Interviewer: The target is a Cyanovirin-N domain-containing protein from Colletotrichum zoysiae, with this sequence: MKTSITKALVITLAATVKVAKACADYSQCRCTMADGSINATITTQACALYHKAAGLDGTSGFGLTPALDDDNVVWCVDGDVDDGKRHTYVDNCKMREFCTQAGATGNDSLCRVKVPQP

The starting design is a 68-residue minibinder: QNLFSQMLEFLVAAMKSSDPRAEEILREKMDALGRASNPSPEIRRAFHRNKRAPLEVFRRHRELQAAQ

Modelled complex:
Amino acid sequence: MKTSITKALVITLAATVKVAKACADYSQCRCTMADGSINATITTQACALYHKAAGLDGTSGFGLTPALDDDNVVWCVDGDVDDGKRHTYVDNCKMREFCTQAGATGNDSLCRVKVPQP
Amino acid sequence: QNLFSQMLEFLVAAMKSSDPRAEEILREKMDALGRASNPSPEIRRAFHRNKRAPLEVFRRHRELQAAQ
């Protein structure tokens, strides 16, 4: 008599608990690709979408624009608006959404130079 | 008055283009945008300050593509 029980239902809780980043402001963000490559076109397009959504055209329009770093990598960067009366930062969660819209395959935006909370 | 948004849209289109004249076309579109708009003096100055960076982004993009 074969008691063939049951494949244990392996509920693989892949404890790939990714540390979900809280939304915060940064000086610069870029998109990420699943294969680890850097895609300047996707970051530039995400930055253009973000700039348009932020409505900065009615100001000096200097923030949320693509720029090169010292290693010639494109970032969406912060900047002064309203003749320096206000500074626009890059929100990592909003950038992630625009990266997805632009075709990024990574799970999140990559940001640096976090703005201290008041 | 969406000068900066249109400038960035021209940059994205140029980066996606395979046209060997894409840089020239980008410059022409950005220059035409600056002429056709009637922006305030503040926005005009900001536009002239900020149009250099998109061209540098485009040139670097092409350099990296050519190296591949």

Where do they meet?

Designer: Binder helix 1 lies along a helical stretch of the target bearing A40, T41, T44, Q45, A48, H51 and K52. Binder helix 3 reaches the target's loop around F62 and its strand around L68. Every verdict on binding comes from a predicted interface, so structures and outcomes alike are computed, not measured.

Interviewer: Each mutant is compared with the reference, the best design so far. What do F4S and L8K do together?

Designer: In helix 1, F4 rests against target H51, S60 and G61, with a backbone hydrogen bond to D57, while L8 meets target A48, H51 and P66. The pair is predicted to be strongly deleterious, leaving no reliable pose. Replacing two hydrophobic side chains with a small polar one and a charged one probably disrupts the packing, though their effects cannot be separated.

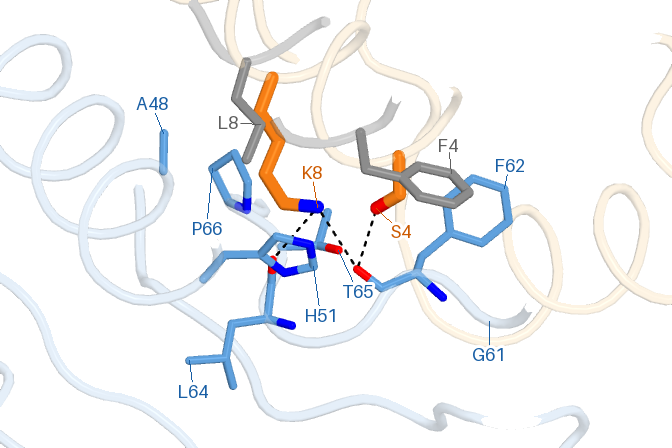
Binder F4S and L8K near target A48, H51, F62 and P66, with old side chains gray, new ones orange and target residues blue. Only one of the repeated predictions is pictured each time, with dashes for its possible hydrogen bonds; some don't hold up in repeat predictions, and the text doesn't count them.

Interviewer: What about E42Q with V57A, in helix 3?

Designer: E42 sits against the similarly charged target D83, and V57 touches target A67 and L68. This mutant is heavily disfavored by the calculation and cannot be placed with confidence. Removing a repulsive charge should be harmless, so I suspect the loss of hydrophobic bulk at 57.

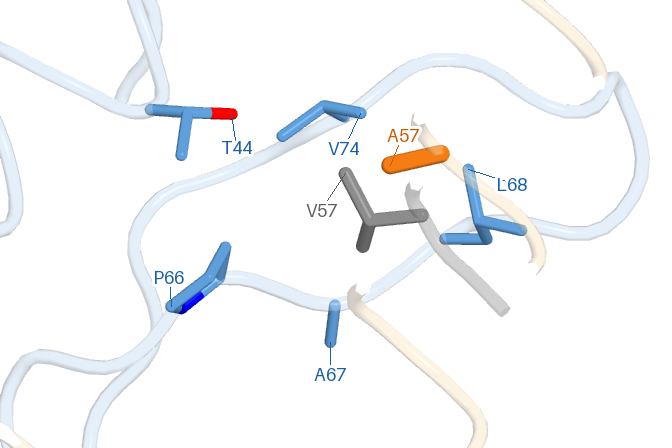
Binder V57A beside target P66, A67, L68 and V74.

Interviewer: And A46N alone?

Designer: A46, in helix 3, touches S60 in the target loop. The mutation is predicted to be deleterious. Asparagine touches the same serine, so the contacts do not explain the result.

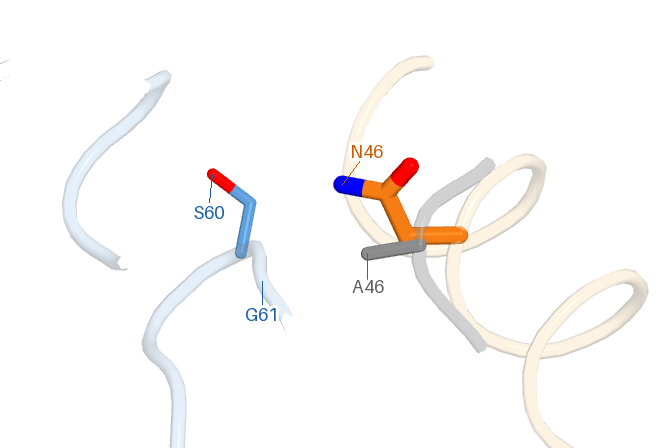
Binder A46N with target S60 and G61.

Interviewer: How does V12K with K16L fare?

Designer: In helix 1, V12 lies against target T44 and Q45, while K16 touches target T41 and hydrogen-bonds to Q45. The combination is strongly disfavored by the calculation, and no dependable pose emerges. A long, charged lysine may fit poorly in valine's place, and leucine cannot make a side-chain hydrogen bond. Either could matter.

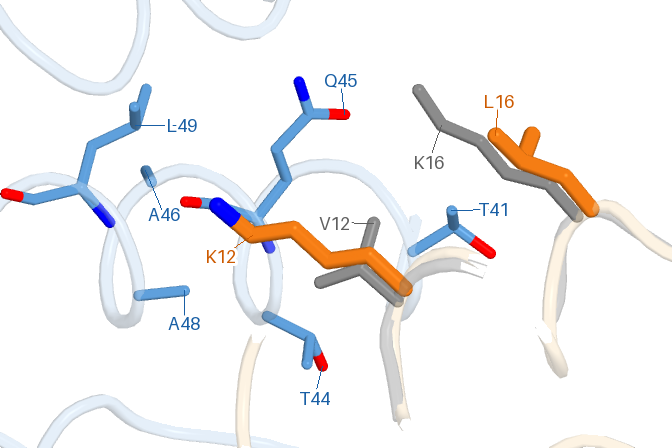
Binder V12K and K16L, laid onto the reference pose, near target T41, T44 and Q45.

Interviewer: What happens with V57I?

Designer: The valine contacts target A67 and L68, and this replacement is predicted to be neutral. Isoleucine touches target P66 and L68, apparently an even trade between similar branched side chains. The starting design remains the reference.

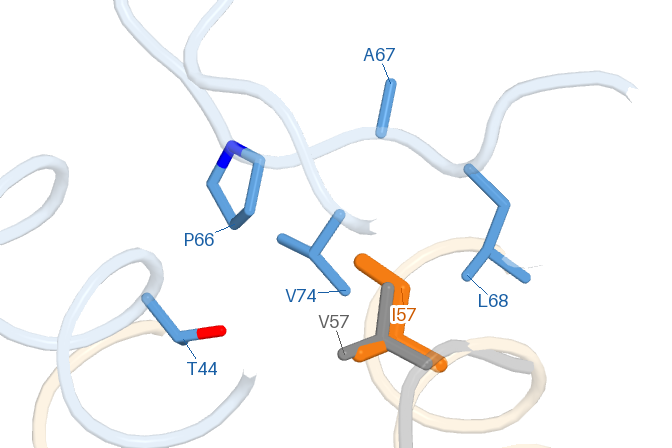
Binder V57I facing target P66, A67 and L68.

Interviewer: And F4A together with E56V?

Designer: F4 lies against target H51, S60 and G61, whereas E56 in helix 3 only grazes target L68. The mutant is predicted to be highly deleterious. The binder shifts, A4 meets target F62, and binder R60 leaves target N72. Since V56 remains peripheral, losing the aromatic ring is the likelier cause.

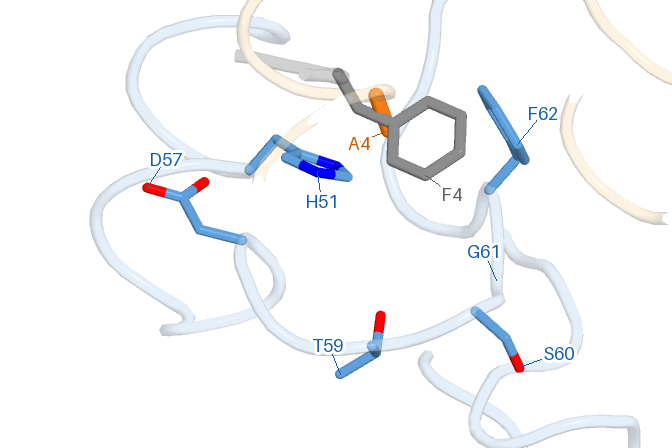
Binder F4A near target H51, S60, G61 and F62.

Interviewer: What does P54L do?

Designer: P54, in helix 3, has no consistent contact with the target. The mutation is predicted to be beneficial, and this mutant becomes the reference. Leucine reaches target P66. Elsewhere, binder N2 gains a hydrogen bond to target D57 and binder I43 meets target S60, while binder F4 leaves target H51. The added hydrophobic contact plausibly helps, and removing proline may also steady the helix.

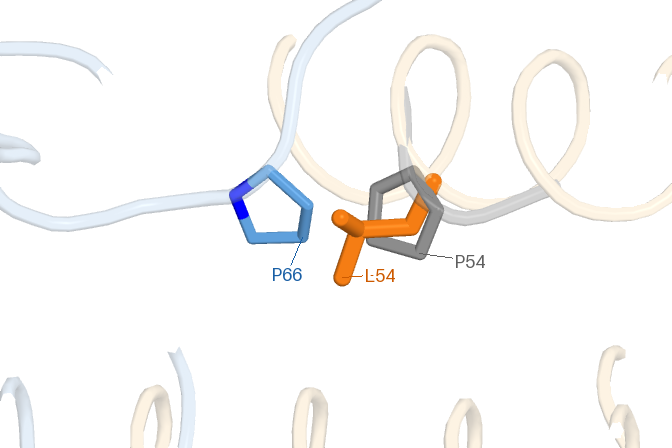
Binder P54L beside target P66.

Interviewer: On that background, what about L11A?

Designer: L11, in helix 1, leans on target T44. Shortening it is strongly disfavored by the calculation. Alanine makes no lasting contact, and other contacts rearrange, with binder N50 leaving target F62 and binder N2 losing its hydrogen bond. Leucine probably fills space between the helices that a methyl group cannot.

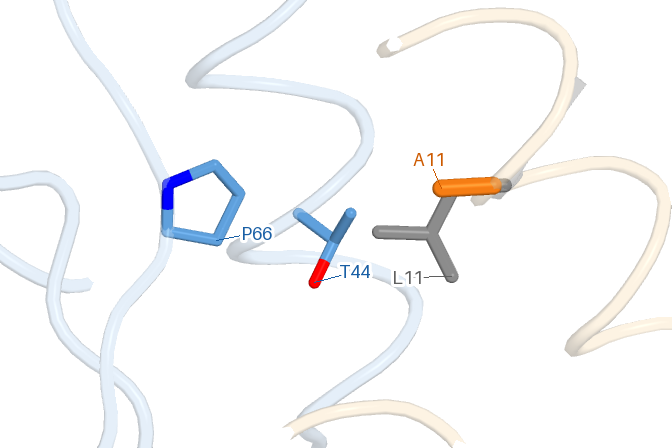
Binder L11A with target T44 and P66.

Interviewer: How about K16L paired with E56D?

Designer: K16 touches target T41 and hydrogen-bonds to Q45, while E56 skims target L68. This pair is predicted to be deleterious. L16 keeps the threonine contact but loses the bond, and D56 stays marginal. The missing bond is a plausible cost, despite a new backbone hydrogen bond between binder Q1 and target G58, but neither mutation is isolated.

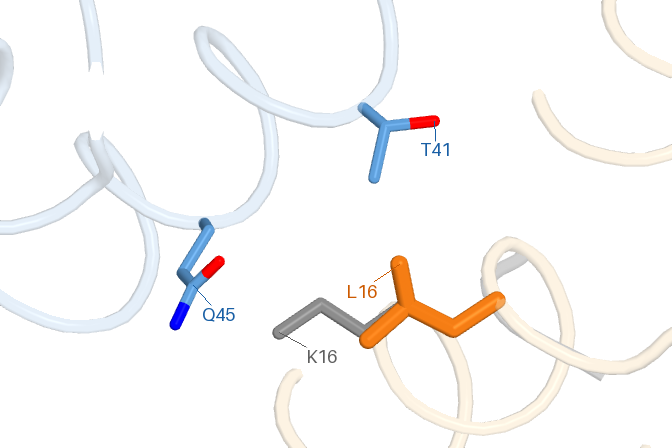
Binder K16L near target T41 and Q45.

Interviewer: What comes of F4Y with E42I?

Designer: In this reference, F4 rests on target F62, and E42 hardly reaches target D83. The result is predicted to be neutral, so neither is kept. Y4 contacts target H51 and F62, and I42 meets target D83. Hydrogen bonding to target D57 passes from binder N2 to S5. Tyrosine probably preserves the aromatic packing that serine and alanine cannot offer.

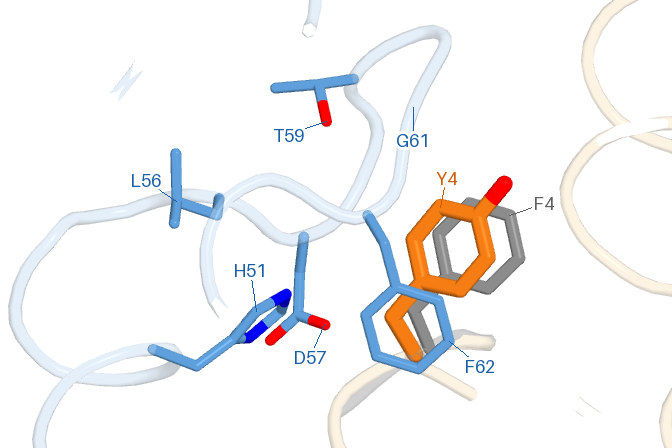
Binder F4Y beside target H51, D57 and F62.

Interviewer: And E9R?

Designer: E9, in helix 1, forms a salt bridge with target K52. Reversing its charge is predicted to be severely deleterious, with no trustworthy pose. The likely problem is a bulky, positive arginine facing a positive lysine, although this mutant alone cannot distinguish added repulsion from lost attraction.

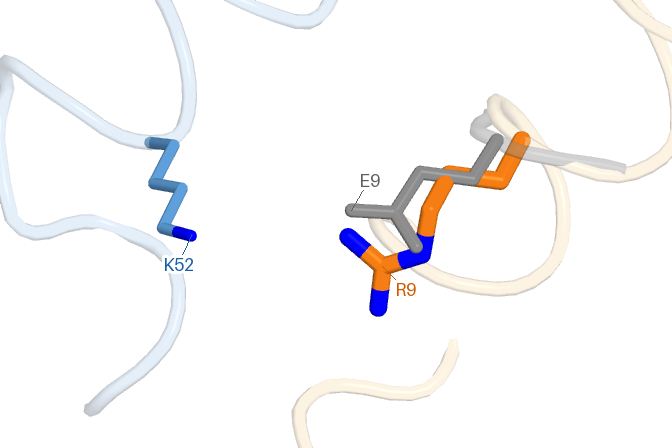
Binder E9R with target K52.

Interviewer: What about S5D and V57F together?

Designer: S5, in helix 1, only brushes target H51, K52 and D57, and V57 now contacts just target L68. The pair is favored by the calculation and joins P54L in the reference. D5 hydrogen-bonds to target H51 and lies against K52, whose charge should suit it. F57 spreads across target P66, A67, L68 and V74, a hydrophobic patch well matched to a broad ring. Binder L8 also gains target F62, and binder N2 moves its hydrogen bond to the backbone of target L56. Either mutation, or both, could supply the gain.

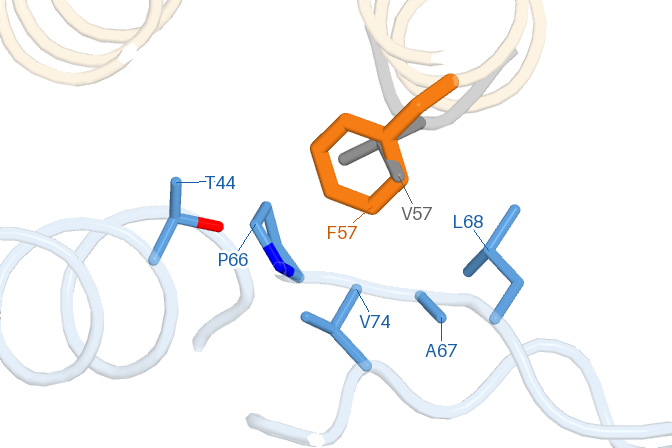
Binder V57F facing target P66, A67, L68 and V74.

Interviewer: How does L11F compare with that reference?

Designer: L11 still rests on target T44, and enlarging it is disfavored by the calculation. The ring touches target T44 and P66, but binder F4 loses target G58, and binder L64 loses target L68. Taken with L11A, this suggests a size preference: alanine leaves a gap, while phenylalanine may push other contacts apart.

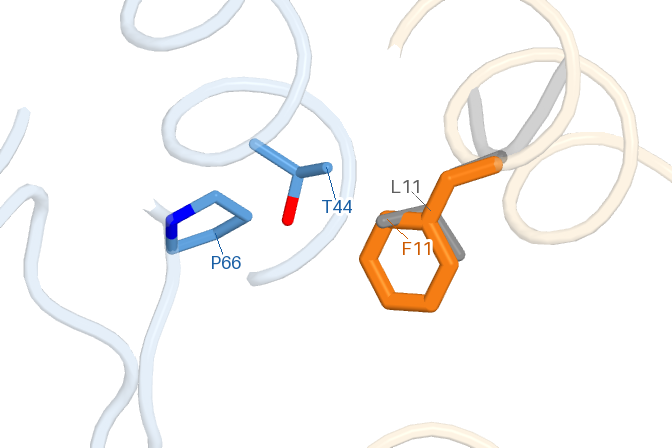
Binder L11F near target T44 and P66.

Interviewer: What does R49Q change?

Designer: R49, in helix 3, has no persistent partner on the target. The mutation is predicted to be neutral and is not retained. Glutamine finds no partner either, which probably explains the tolerance, even though binder F4, L8 and L54 all lose touch with target F62.

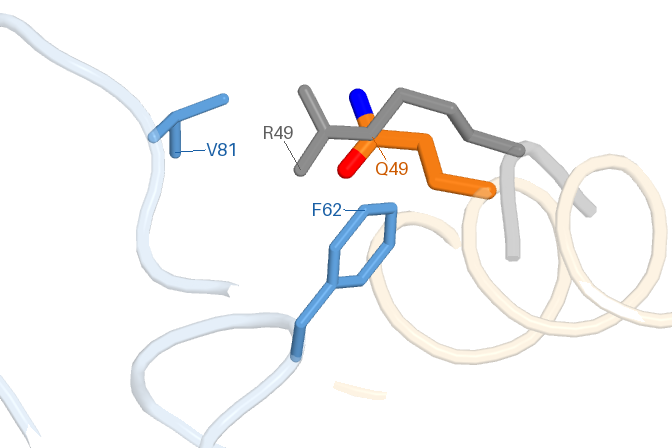
Binder R49Q with target F62 and V81.

Interviewer: And D5E?

Designer: D5 hydrogen-bonds to target H51 and touches K52. Lengthening it is predicted to be neutral, so aspartate stays. Glutamate touches both residues without the hydrogen bond, while binder F4 gains target H51 and T65. That bond seems dispensable, at least when the negative charge remains.

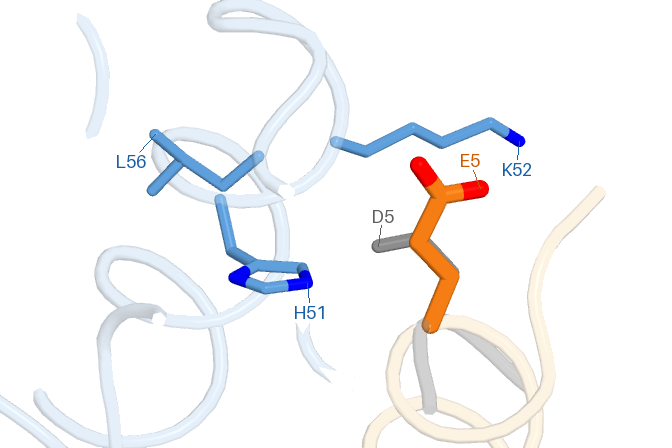
Binder D5E beside target H51, K52 and L56.

Interviewer: What happens with F57E?

Designer: F57 covers target P66, A67, L68 and V74. This mutation is heavily disfavored by the calculation, and the binder has no convincing placement. Burying a carboxylate there would presumably strip away its water without supplying a charged partner.

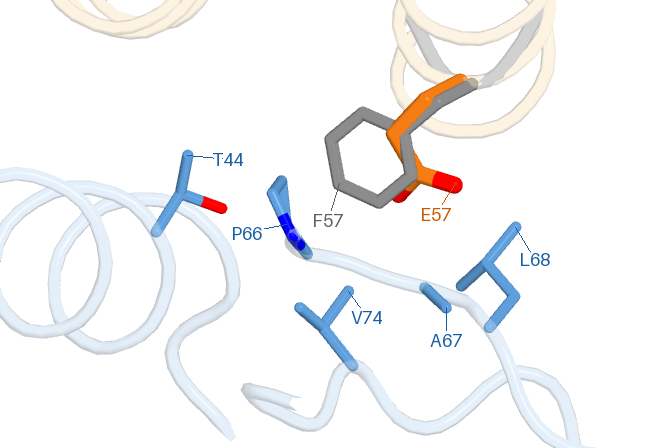
Binder F57E, laid onto the reference pose, near target P66, A67, L68 and V74.

Interviewer: How about L8Y with N50R?

Designer: L8 contacts target A48, H51, F62 and P66, and N50 in helix 3 touches target F62. Together they are predicted to be neutral, and the reference stands. Y8 keeps target A48 and H51 and hydrogen-bonds to the backbone of target L64, while R50 bonds to the backbone of target F62. These gains may be offset by reduced packing on F62 and the loss of binder D5's hydrogen bond.

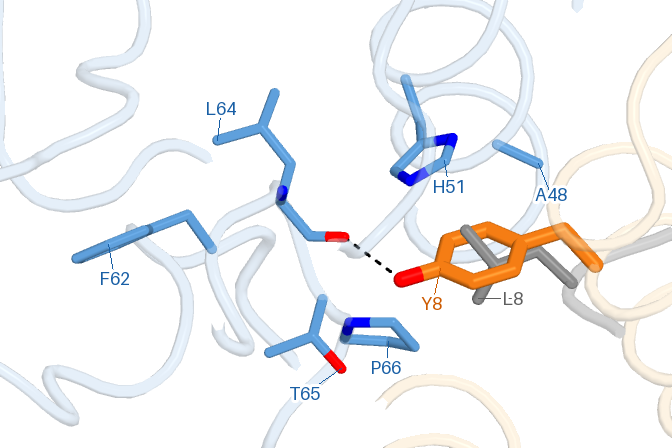
Binder L8Y among target A48, H51, F62, L64 and P66.

Interviewer: What does E9Q do?

Designer: E9 still forms its salt bridge with target K52. The mutation is predicted to be neutral and is not carried forward. Glutamine merely grazes target A48, so the bridge appears optional in this reference. That points to arginine's positive charge or bulk as the trouble with E9R.

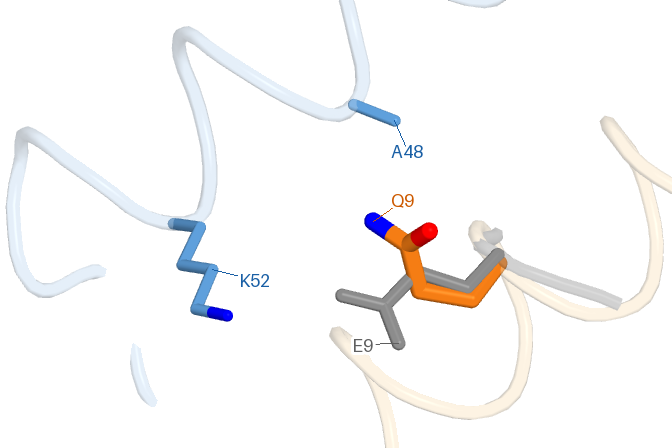
Binder E9Q with target A48 and K52.

Interviewer: And V12G combined with L54V?

Designer: V12 sits against target T44 and Q45, and L54 against target F62 and P66. The mutant is predicted to be deleterious. Glycine scarcely reaches its partners, V54 keeps only target F62, and binder K16 loses its hydrogen bond to target Q45. Both mutations remove packing, and glycine may loosen helix 1, so the cost cannot be assigned to either one.

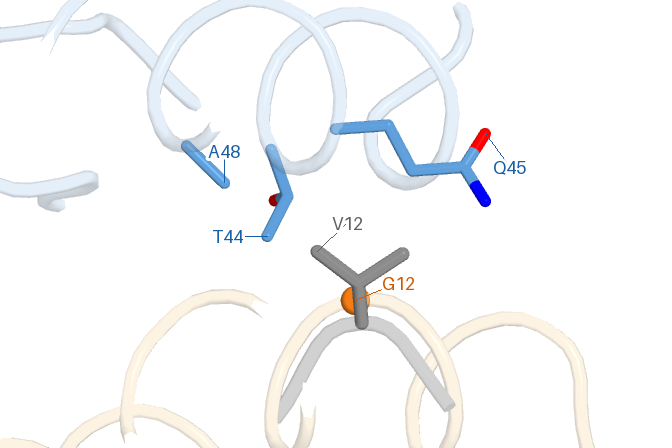
Binder V12G near target T44, Q45 and A48.

Interviewer: Which design is best overall?

Designer: The one carrying S5D, P54L and V57F, which is strongly favored by the calculation over the start: QNLFDQMLEFLVAAMKSSDPRAEEILREKMDALGRASNPSPEIRRAFHRNKRALLEFFRRHRELQAAQ

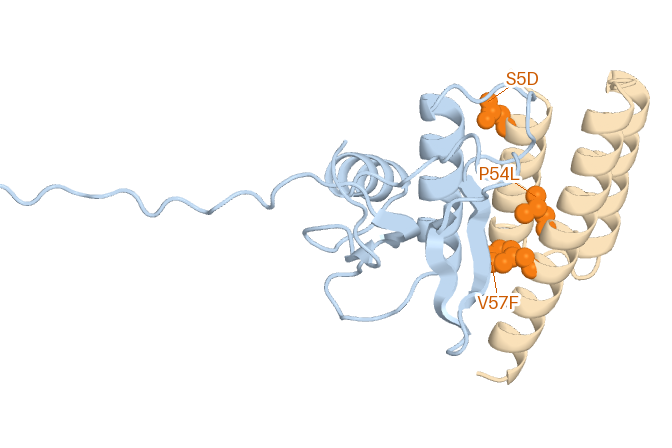
The whole final complex, with the target pale blue, the binder pale orange and the side chains from S5D, P54L and V57F as orange spheres.

Interviewer: What does this target want from a binder?

Designer: The predictions favor hydrophobic coverage of the target strand by helix 3, with leucine at 54 reaching target F62 and P66, and a sizeable nonpolar residue at 57 over target P66, A67, L68 and V74. The best design uses phenylalanine there, though its gain is seen only alongside S5D.

On helix 1, they favor an aromatic ring at 4, a large uncharged side chain at 8, leucine at 11, valine at 12, and a lysine at 16 that can hydrogen-bond to target Q45. Of these, only position 11 is tested alone. Near target H51 and K52, either acidic residue suits binder position 5, and glutamate or glutamine suits position 9.

The predictions disfavor arginine at 9, glutamate at 57, asparagine at 46, and both alanine and phenylalanine at 11. The paired mutations also argue against shrinking the hydrophobic contact residues or replacing them with lysine. Overall, they favor a well-fitted nonpolar face, with acidic or neutral residues opposite target K52.